The target is a DUF4019 domain-containing protein from Lysobacter, possibly a single domain of it.

Target sequence: MPGMNISHDAVPHVAALIRAAFRLLEEIDNGRMLDIWERASESARRMVPPQEVATAIVPFRESQGALVSRDWVGARRDPAEPQYLRLTFQSRFAGWVGEEMVTLEQEADGIWRLAGYGVLPADALDA

Starting nanobody, numbered sequentially: QVQLQESGGGLVQPGGSLRLSCAASGTNIEYNLMGWYRQAPGKERELVASIFSGGVTRYAESVEGRFTISRDNVKNTLYLQMNSLKPEDTAMYYCRDPVQLSWGQGTQVTVSS

Predicted structure:
Amino acid sequence: MPGMNISHDAVPHVAALIRAAFRLLEEIDNGRMLDIWERASESARRMVPPQEVATAIVPFRESQGALVSRDWVGARRDPAEPQYLRLTFQSRFAGWVGEEMVTLEQEADGIWRLAGYGVLPADALDA
Amino acid sequence: QVQLQESGGGLVQPGGSLRLSCAASGTNIEYNLMGWYRQAPGKERELVASIFSGGVTRYAESVEGRFTISRDNVKNTLYLQMNSLKPEDTAMYYCRDPVQLSWGQGTQVTVSS
């Protein structure tokens, strides 16, 4: 796996979490950010409520145009905060190229929930 | 690689003011969720303020009306203006990019007469 910075024994079931992140990104592509953030982790929803996330993200994603390609390129986990997993994607849309990050949080019930979505445009990676 | 560098802490009398800065690289603070956290001795880190795209802000109840989070997108720098400081505001203050799972090193704020 190119660009990997995790060990096989550091994040059990990472393949299932990568698939879950792809499904979340598909929901974002289809303008359903409100629905997925309503089911985000409690900590994420306390930082920003679902309506505010949707108001920012839905128009942003629509303005980038159709998905051309999206590739998972890495996973990161901090041992000091093992309940979190950040998954990074190289994404190309008709009007945008860059990285997308999906952060998942395992809550006390054992379920991994969306905890963050962020972007870094390709031109910002040169800075 | 995300790097976050806090500055602006110090010793201040009750009722005083400080402005904290967090210089960011490897992340774009304009479109991402950013937060200030603090940790007092013997306590857990707590969210103090957050800012999201479009300038949407949230504050902990204990600081609302006294603290203001803001950003300068040209400098890629996050700020926390702290007014009417109280001894209970004494803590190490951190900026965080919760999507990148990144913390700064922190800057100490001490409110004492």

All structures and binding outcomes here are computed predictions, not experimental measurements.

Binder Q100, in CDR3, hydrogen-bonds to target R86 and rests against target M101. Briefly, what does Q100->F do to predicted binding?

Result: It impairs it severely, and no reliable pose emerges. Phenylalanine's side chain cannot hydrogen-bond to R86, a likely cause.

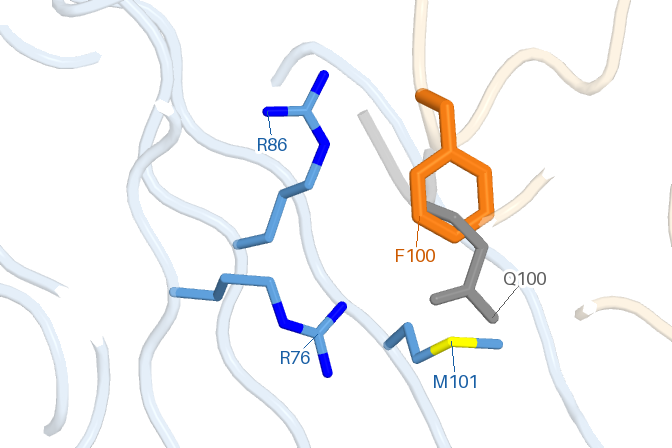
Q100->F near target R76, R86 and M101, with the old side chain gray, the new one orange and target residues blue. Here and below, any dashes link polar atoms that lie close in one sampled model; some don't hold up in repeat predictions, and the text doesn't count them.

Binder S50, in CDR2, hydrogen-bonds to the backbone of target M47, while binder L101, in CDR3, lies against target Y84, R86 and T103. Is S50->N/L101->T predicted to be at least as good as the starting design?

Result: No, it falls far short. The model cannot place the binder with confidence, and either substitution could be responsible.

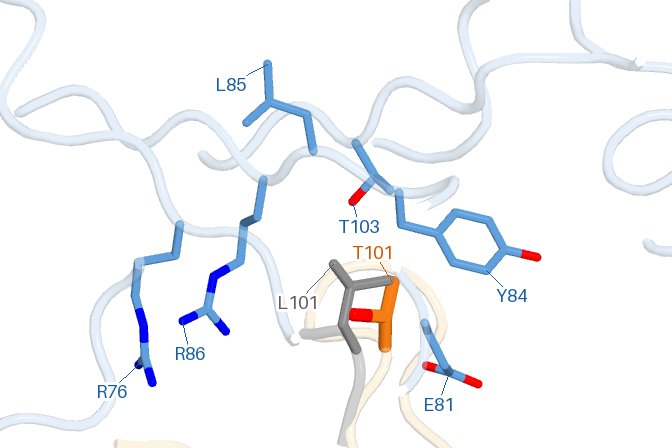
L101->T near target Y84, R86 and T103.

In CDR2, binder S53 only grazes target A56, and binder V56 touches target E52. Does S53->F/V56->F reduce predicted affinity?

Result: No, predicted affinity increases, and this becomes the best design so far. F53 reaches target A56 and F60, while F56 meets target E52 and T55. The rings probably bury more of this helical surface, though their contributions cannot be separated.

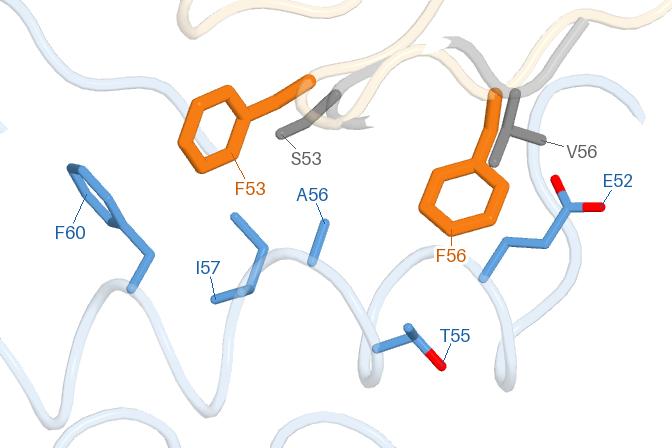
S53->F/V56->F near target E52, T55, A56 and F60.

Binder L33, in CDR1, nestles against target M47 and V48. Binder Q100 hydrogen-bonds to target R86 and, through a backbone bond, to R76. How does L33->P/Q100->H affect modelled binding?

Result: It impairs it greatly. P33 merely brushes target M47 and Y117. H100 makes a backbone hydrogen bond with R86, but glutamine's bonds are gone, as is one between binder L101 and R76. Both sites may contribute.

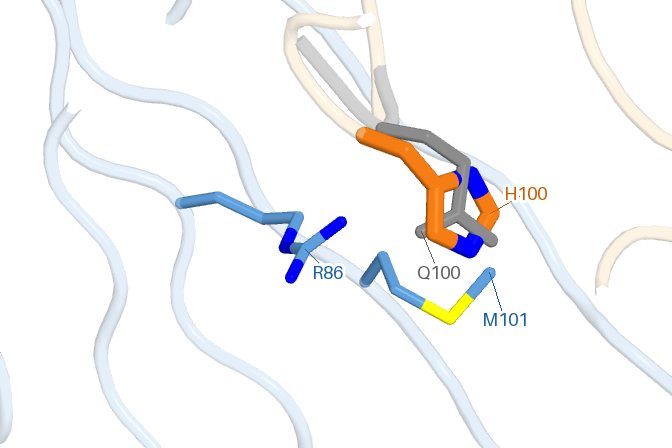
Q100->H near target R86 and M101.

Binder L101 contacts target Y84, L85, R86 and T103 and has a backbone hydrogen bond with R76. Does L101->E measure up to the best design so far?

Result: No, it is predicted to fall far short, with no dependable pose. Despite the nearby arginines, partly burying a charge here may be costly.

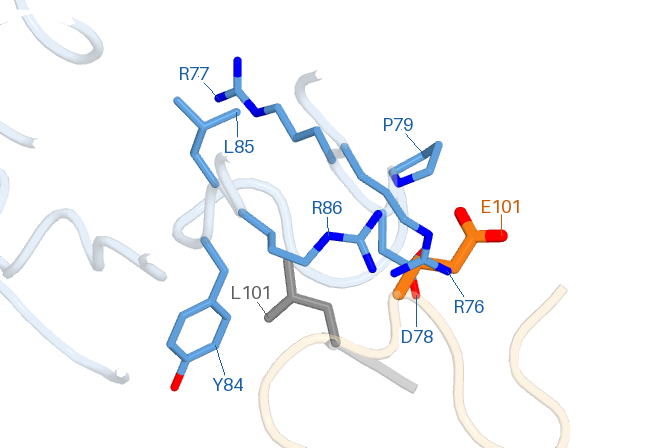
L101->E, laid onto the earlier design's pose, near target R76, D78, Y84 and R86.

Does L101->N, replacing that same leucine on the target's strands, lower predicted affinity?

Result: No, predicted affinity holds about steady, and leucine stays. N101 touches target E81 and Y84. CDR2 contacts also shift: binder F53 gains target I57 and binder F56 gains V48 and P49, while others lapse. Position 101 apparently can accept a neutral polar residue.

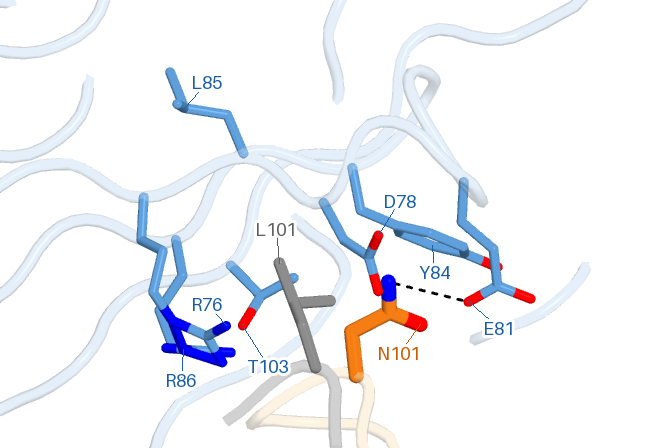
L101->N near target E81, Y84 and R86.

Binder Q100 still bonds to target R76 and R86. What is the predicted effect of Q100->R on binding?

Result: It impairs it sharply. R100 touches target R86 and M101, but places its positive charge beside R86, and the backbone bonds to R76 disappear. Repulsion probably compounds the loss of glutamine's hydrogen bonding.

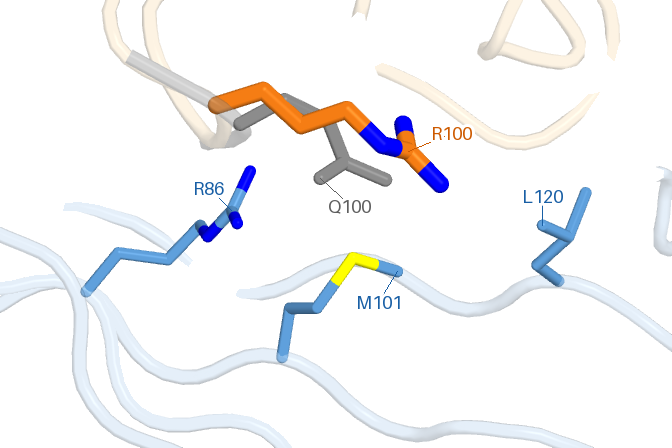
Q100->R near target R86, M101 and L120.

Binder F52, in CDR2, sits against target V48, V53, A56 and I57. Can F52->P match the best design so far?

Result: No, predicted binding falls far below it, and the pose is uncertain. Proline probably leaves this hydrophobic patch uncovered and may distort the loop.

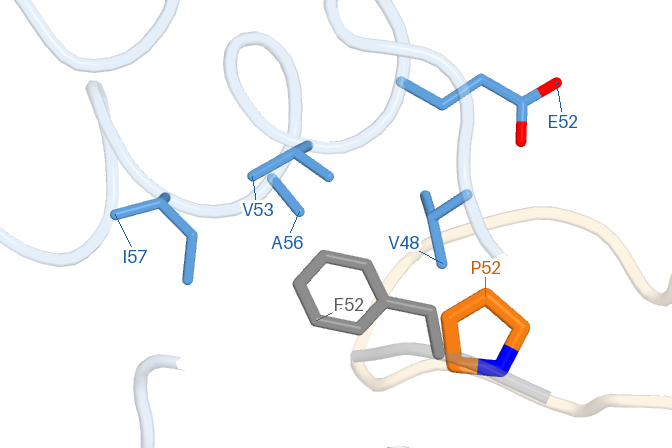
F52->P near target V48, V53, A56 and I57.

Binder F56 touches target E52 and T55, and binder L101 lies on target Y84, L85, R86 and T103. Does F56->I/L101->K weaken modelled binding?

Result: Yes, predicted affinity drops steeply, with no convincing pose. Lysine near target R76 and R86 is a plausible liability, but losing the ring at binder position 56 may also matter.

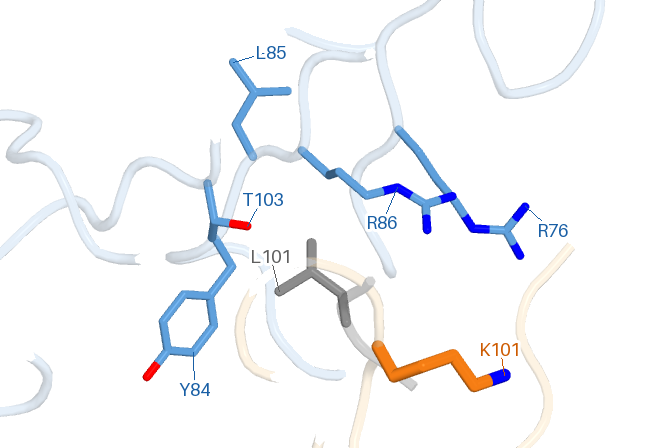
L101->K near target R76, Y84 and R86.

Binder F52 covers target V48, V53, A56 and I57, whereas binder S102, in CDR3, has no consistent contact. What does F52->V/S102->R do to predicted binding?

Result: It impairs it. V52 retains only V48, R102 sits near the like-charged target R76, and the backbone bonds to R76 are lost. Reduced burial and repulsion are both plausible causes.

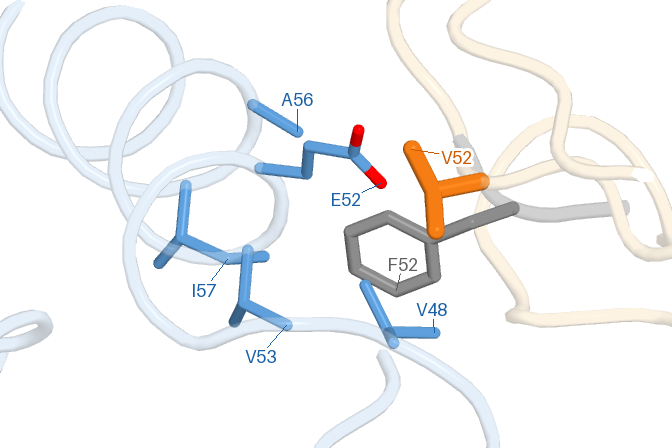
F52->V near target V48, V53, A56 and I57.

Binder V99, in CDR3, touches target M101, G116 and Y117 and makes a backbone hydrogen bond with T103. Does V99->I keep pace with the best design so far?

Result: Yes, it roughly matches it in the prediction, though valine is retained. I99 keeps the bond and trades target M101 for G118, while binder F53 loses target A56. The extra carbon seems tolerated without benefit.

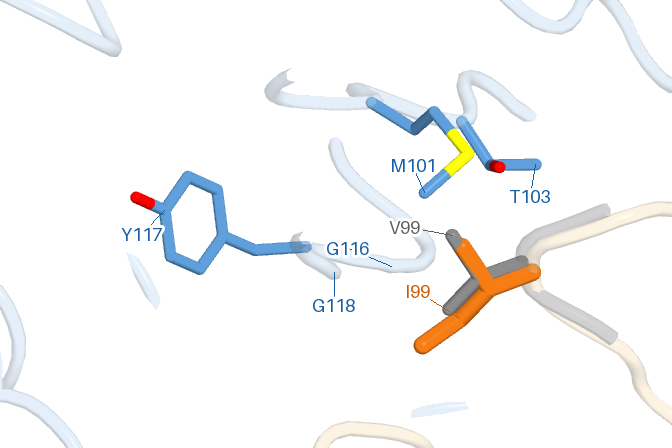
V99->I near target T103, G116, Y117 and G118.

Binder S50 hydrogen-bonds to the backbone of target M47. Does S50->V reduce predicted affinity?

Result: No, predicted affinity rises greatly, making this the best design so far. V50 presses against M47, and binder F56 shifts from target T55 toward V48 and P49. Nonpolar contact with the methionine appears worth more than serine's hydrogen bond.

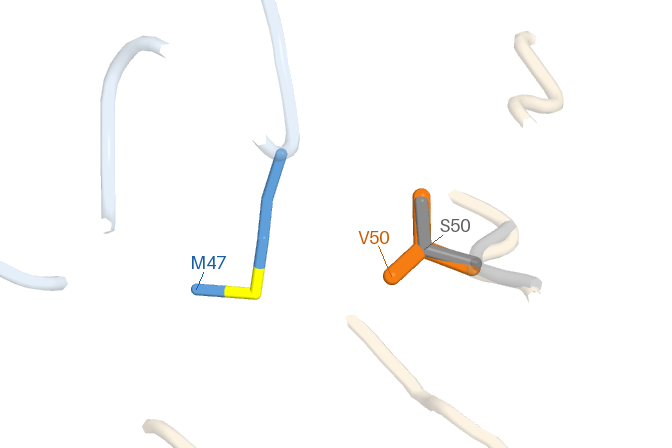
S50->V beside target M47.

Binder P98, in CDR3, now makes only marginal contact with target T103. How does P98->F change modelled binding?

Result: It improves it, and the substitution is carried forward. F98 meets target M47, while binder V99 exchanges target G116 for G118. The ring probably helps binder L33, L47 and V50 enclose the methionine.

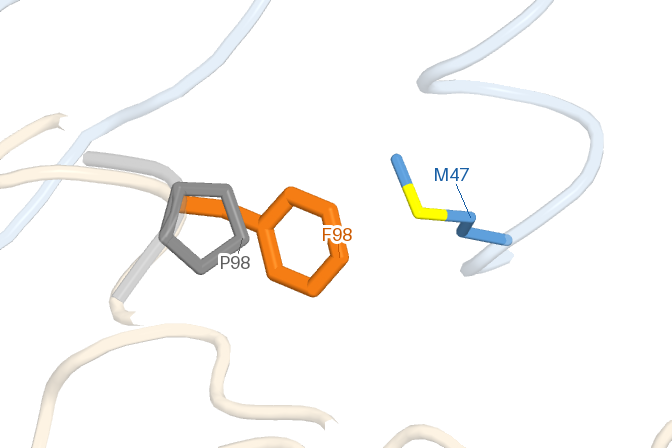
P98->F beside target M47.

Binder L101 rests on target Y84, L85, R86 and T103. Is L101->M at least as good as the best design so far?

Result: No, it is predicted to fall short. Methionine keeps only Y84 and T103, and binder N32 loses its hydrogen bond to target V119. Since asparagine is tolerated in an earlier design, fit may matter more here than hydrophobicity.

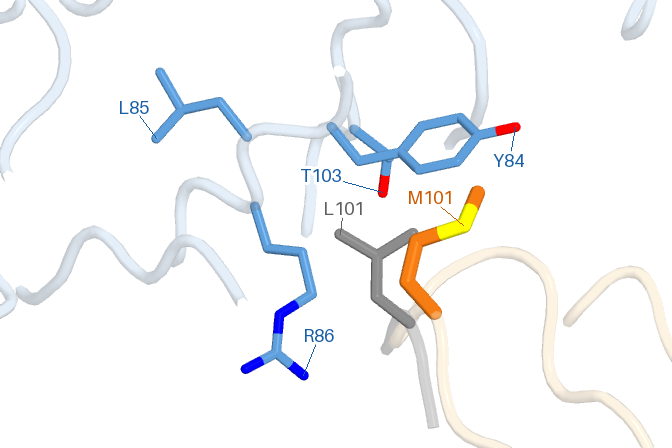
L101->M near target Y84, L85, R86 and T103.

Binder N32, in CDR1, hydrogen-bonds to the backbone of target V119. Does N32->K lower predicted affinity?

Result: Yes, predicted affinity falls sharply, and no pose is trustworthy. The longer, charged lysine probably cannot reproduce asparagine's close fit to the strand.

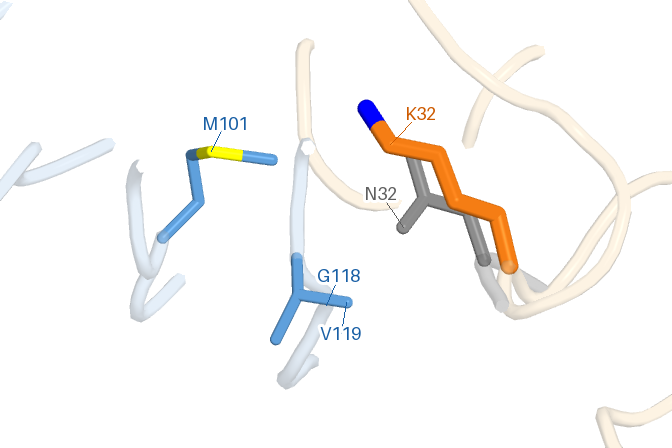
N32->K, laid onto the earlier design's pose, near target M101, G118 and V119.

Binder L33 touches target M47 and V48, and binder F56 touches target V48, P49 and E52. What does L33->Y/F56->L do to predicted binding?

Result: It impairs it heavily. Y33 keeps M47 and hydrogen-bonds to the backbone of target A115, while L56 keeps only E52. Binder R58 swaps its bond to the backbone of target R46 for a salt bridge with E52. The new polar contacts may not repay the lost packing around V48 and P49.

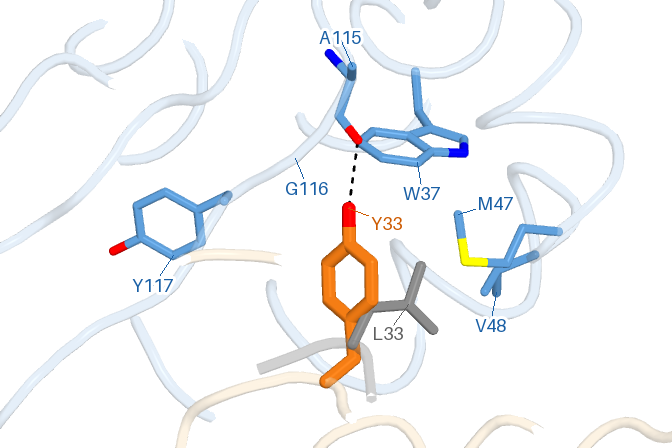
L33->Y near target M47, V48 and A115.

Binder V50 contacts target M47, and binder F53 contacts target A56 and F60. Does V50->E/F53->H hold its own against the best design so far?

Result: No, it falls far short in the prediction. Both new residues keep those partners, but binder N32 and Q100 lose hydrogen bonds to target V119 and R86, and binder R58 leaves target P49. Polar groups probably suit these nonpolar sites poorly, though neither substitution is tested alone.

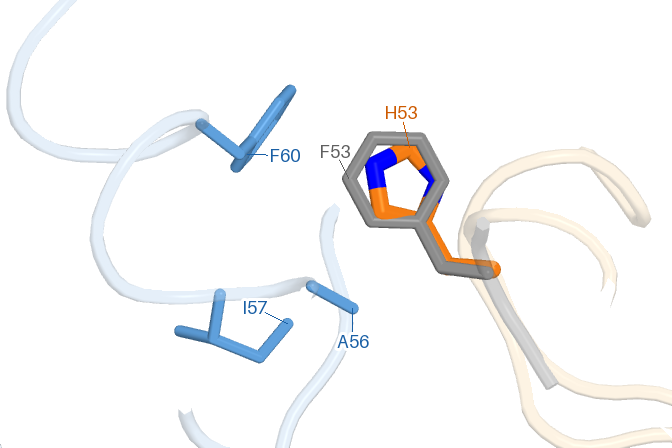
F53->H near target A56, I57 and F60.

The best design overall is S50->V/S53->F/V56->F/P98->F. It is predicted to bind far better than the starting nanobody, with a confidently modelled interface.

Final sequence: QVQLQESGGGLVQPGGSLRLSCAASGTNIEYNLMGWYRQAPGKERELVAVIFFGGFTRYAESVEGRFTISRDNVKNTLYLQMNSLKPEDTAMYYCRDFVQLSWGQGTQVTVSS

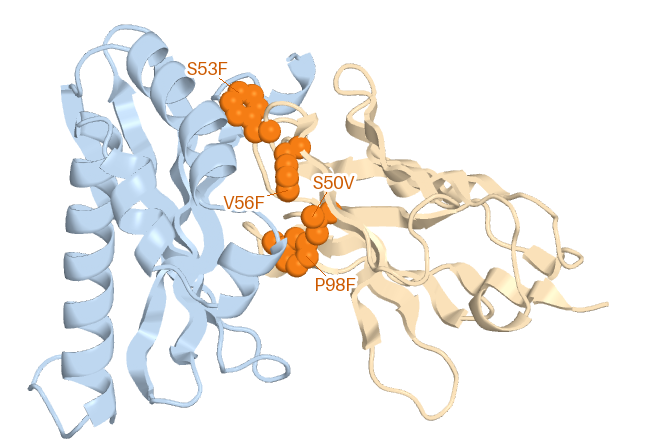
The final complex, with the target pale blue, the binder pale orange and the substituted side chains as orange spheres.

The predictions favor a nonpolar enclosure for target M47, built from binder L33, L47, V50 and F98, with valine at 50 giving the largest gain. Along the target surface from V48 to F60, they favor phenylalanines at binder positions 52, 53 and 56, although 53 and 56 earn their credit only as a pair.

On the target's strands, they favor neutral amides that hydrogen-bond: binder N32 to target V119 and binder Q100 to target R86. Binder position 99 accepts valine or isoleucine, and 101 suits leucine, with asparagine comparable where tested. Binder R58 bonds to target R46, binder R96 and W103 to target E81, and binder N28 and Y31 touch target P121, but none of these is varied.

The predictions argue against replacing N32 or Q100, shrinking F52, or putting a charge at binder position 101. With less certainty, since the evidence comes mostly from paired substitutions, they also disfavor replacing binder L33, polar residues at binder position 50, and added positive charge near target R76 and R86.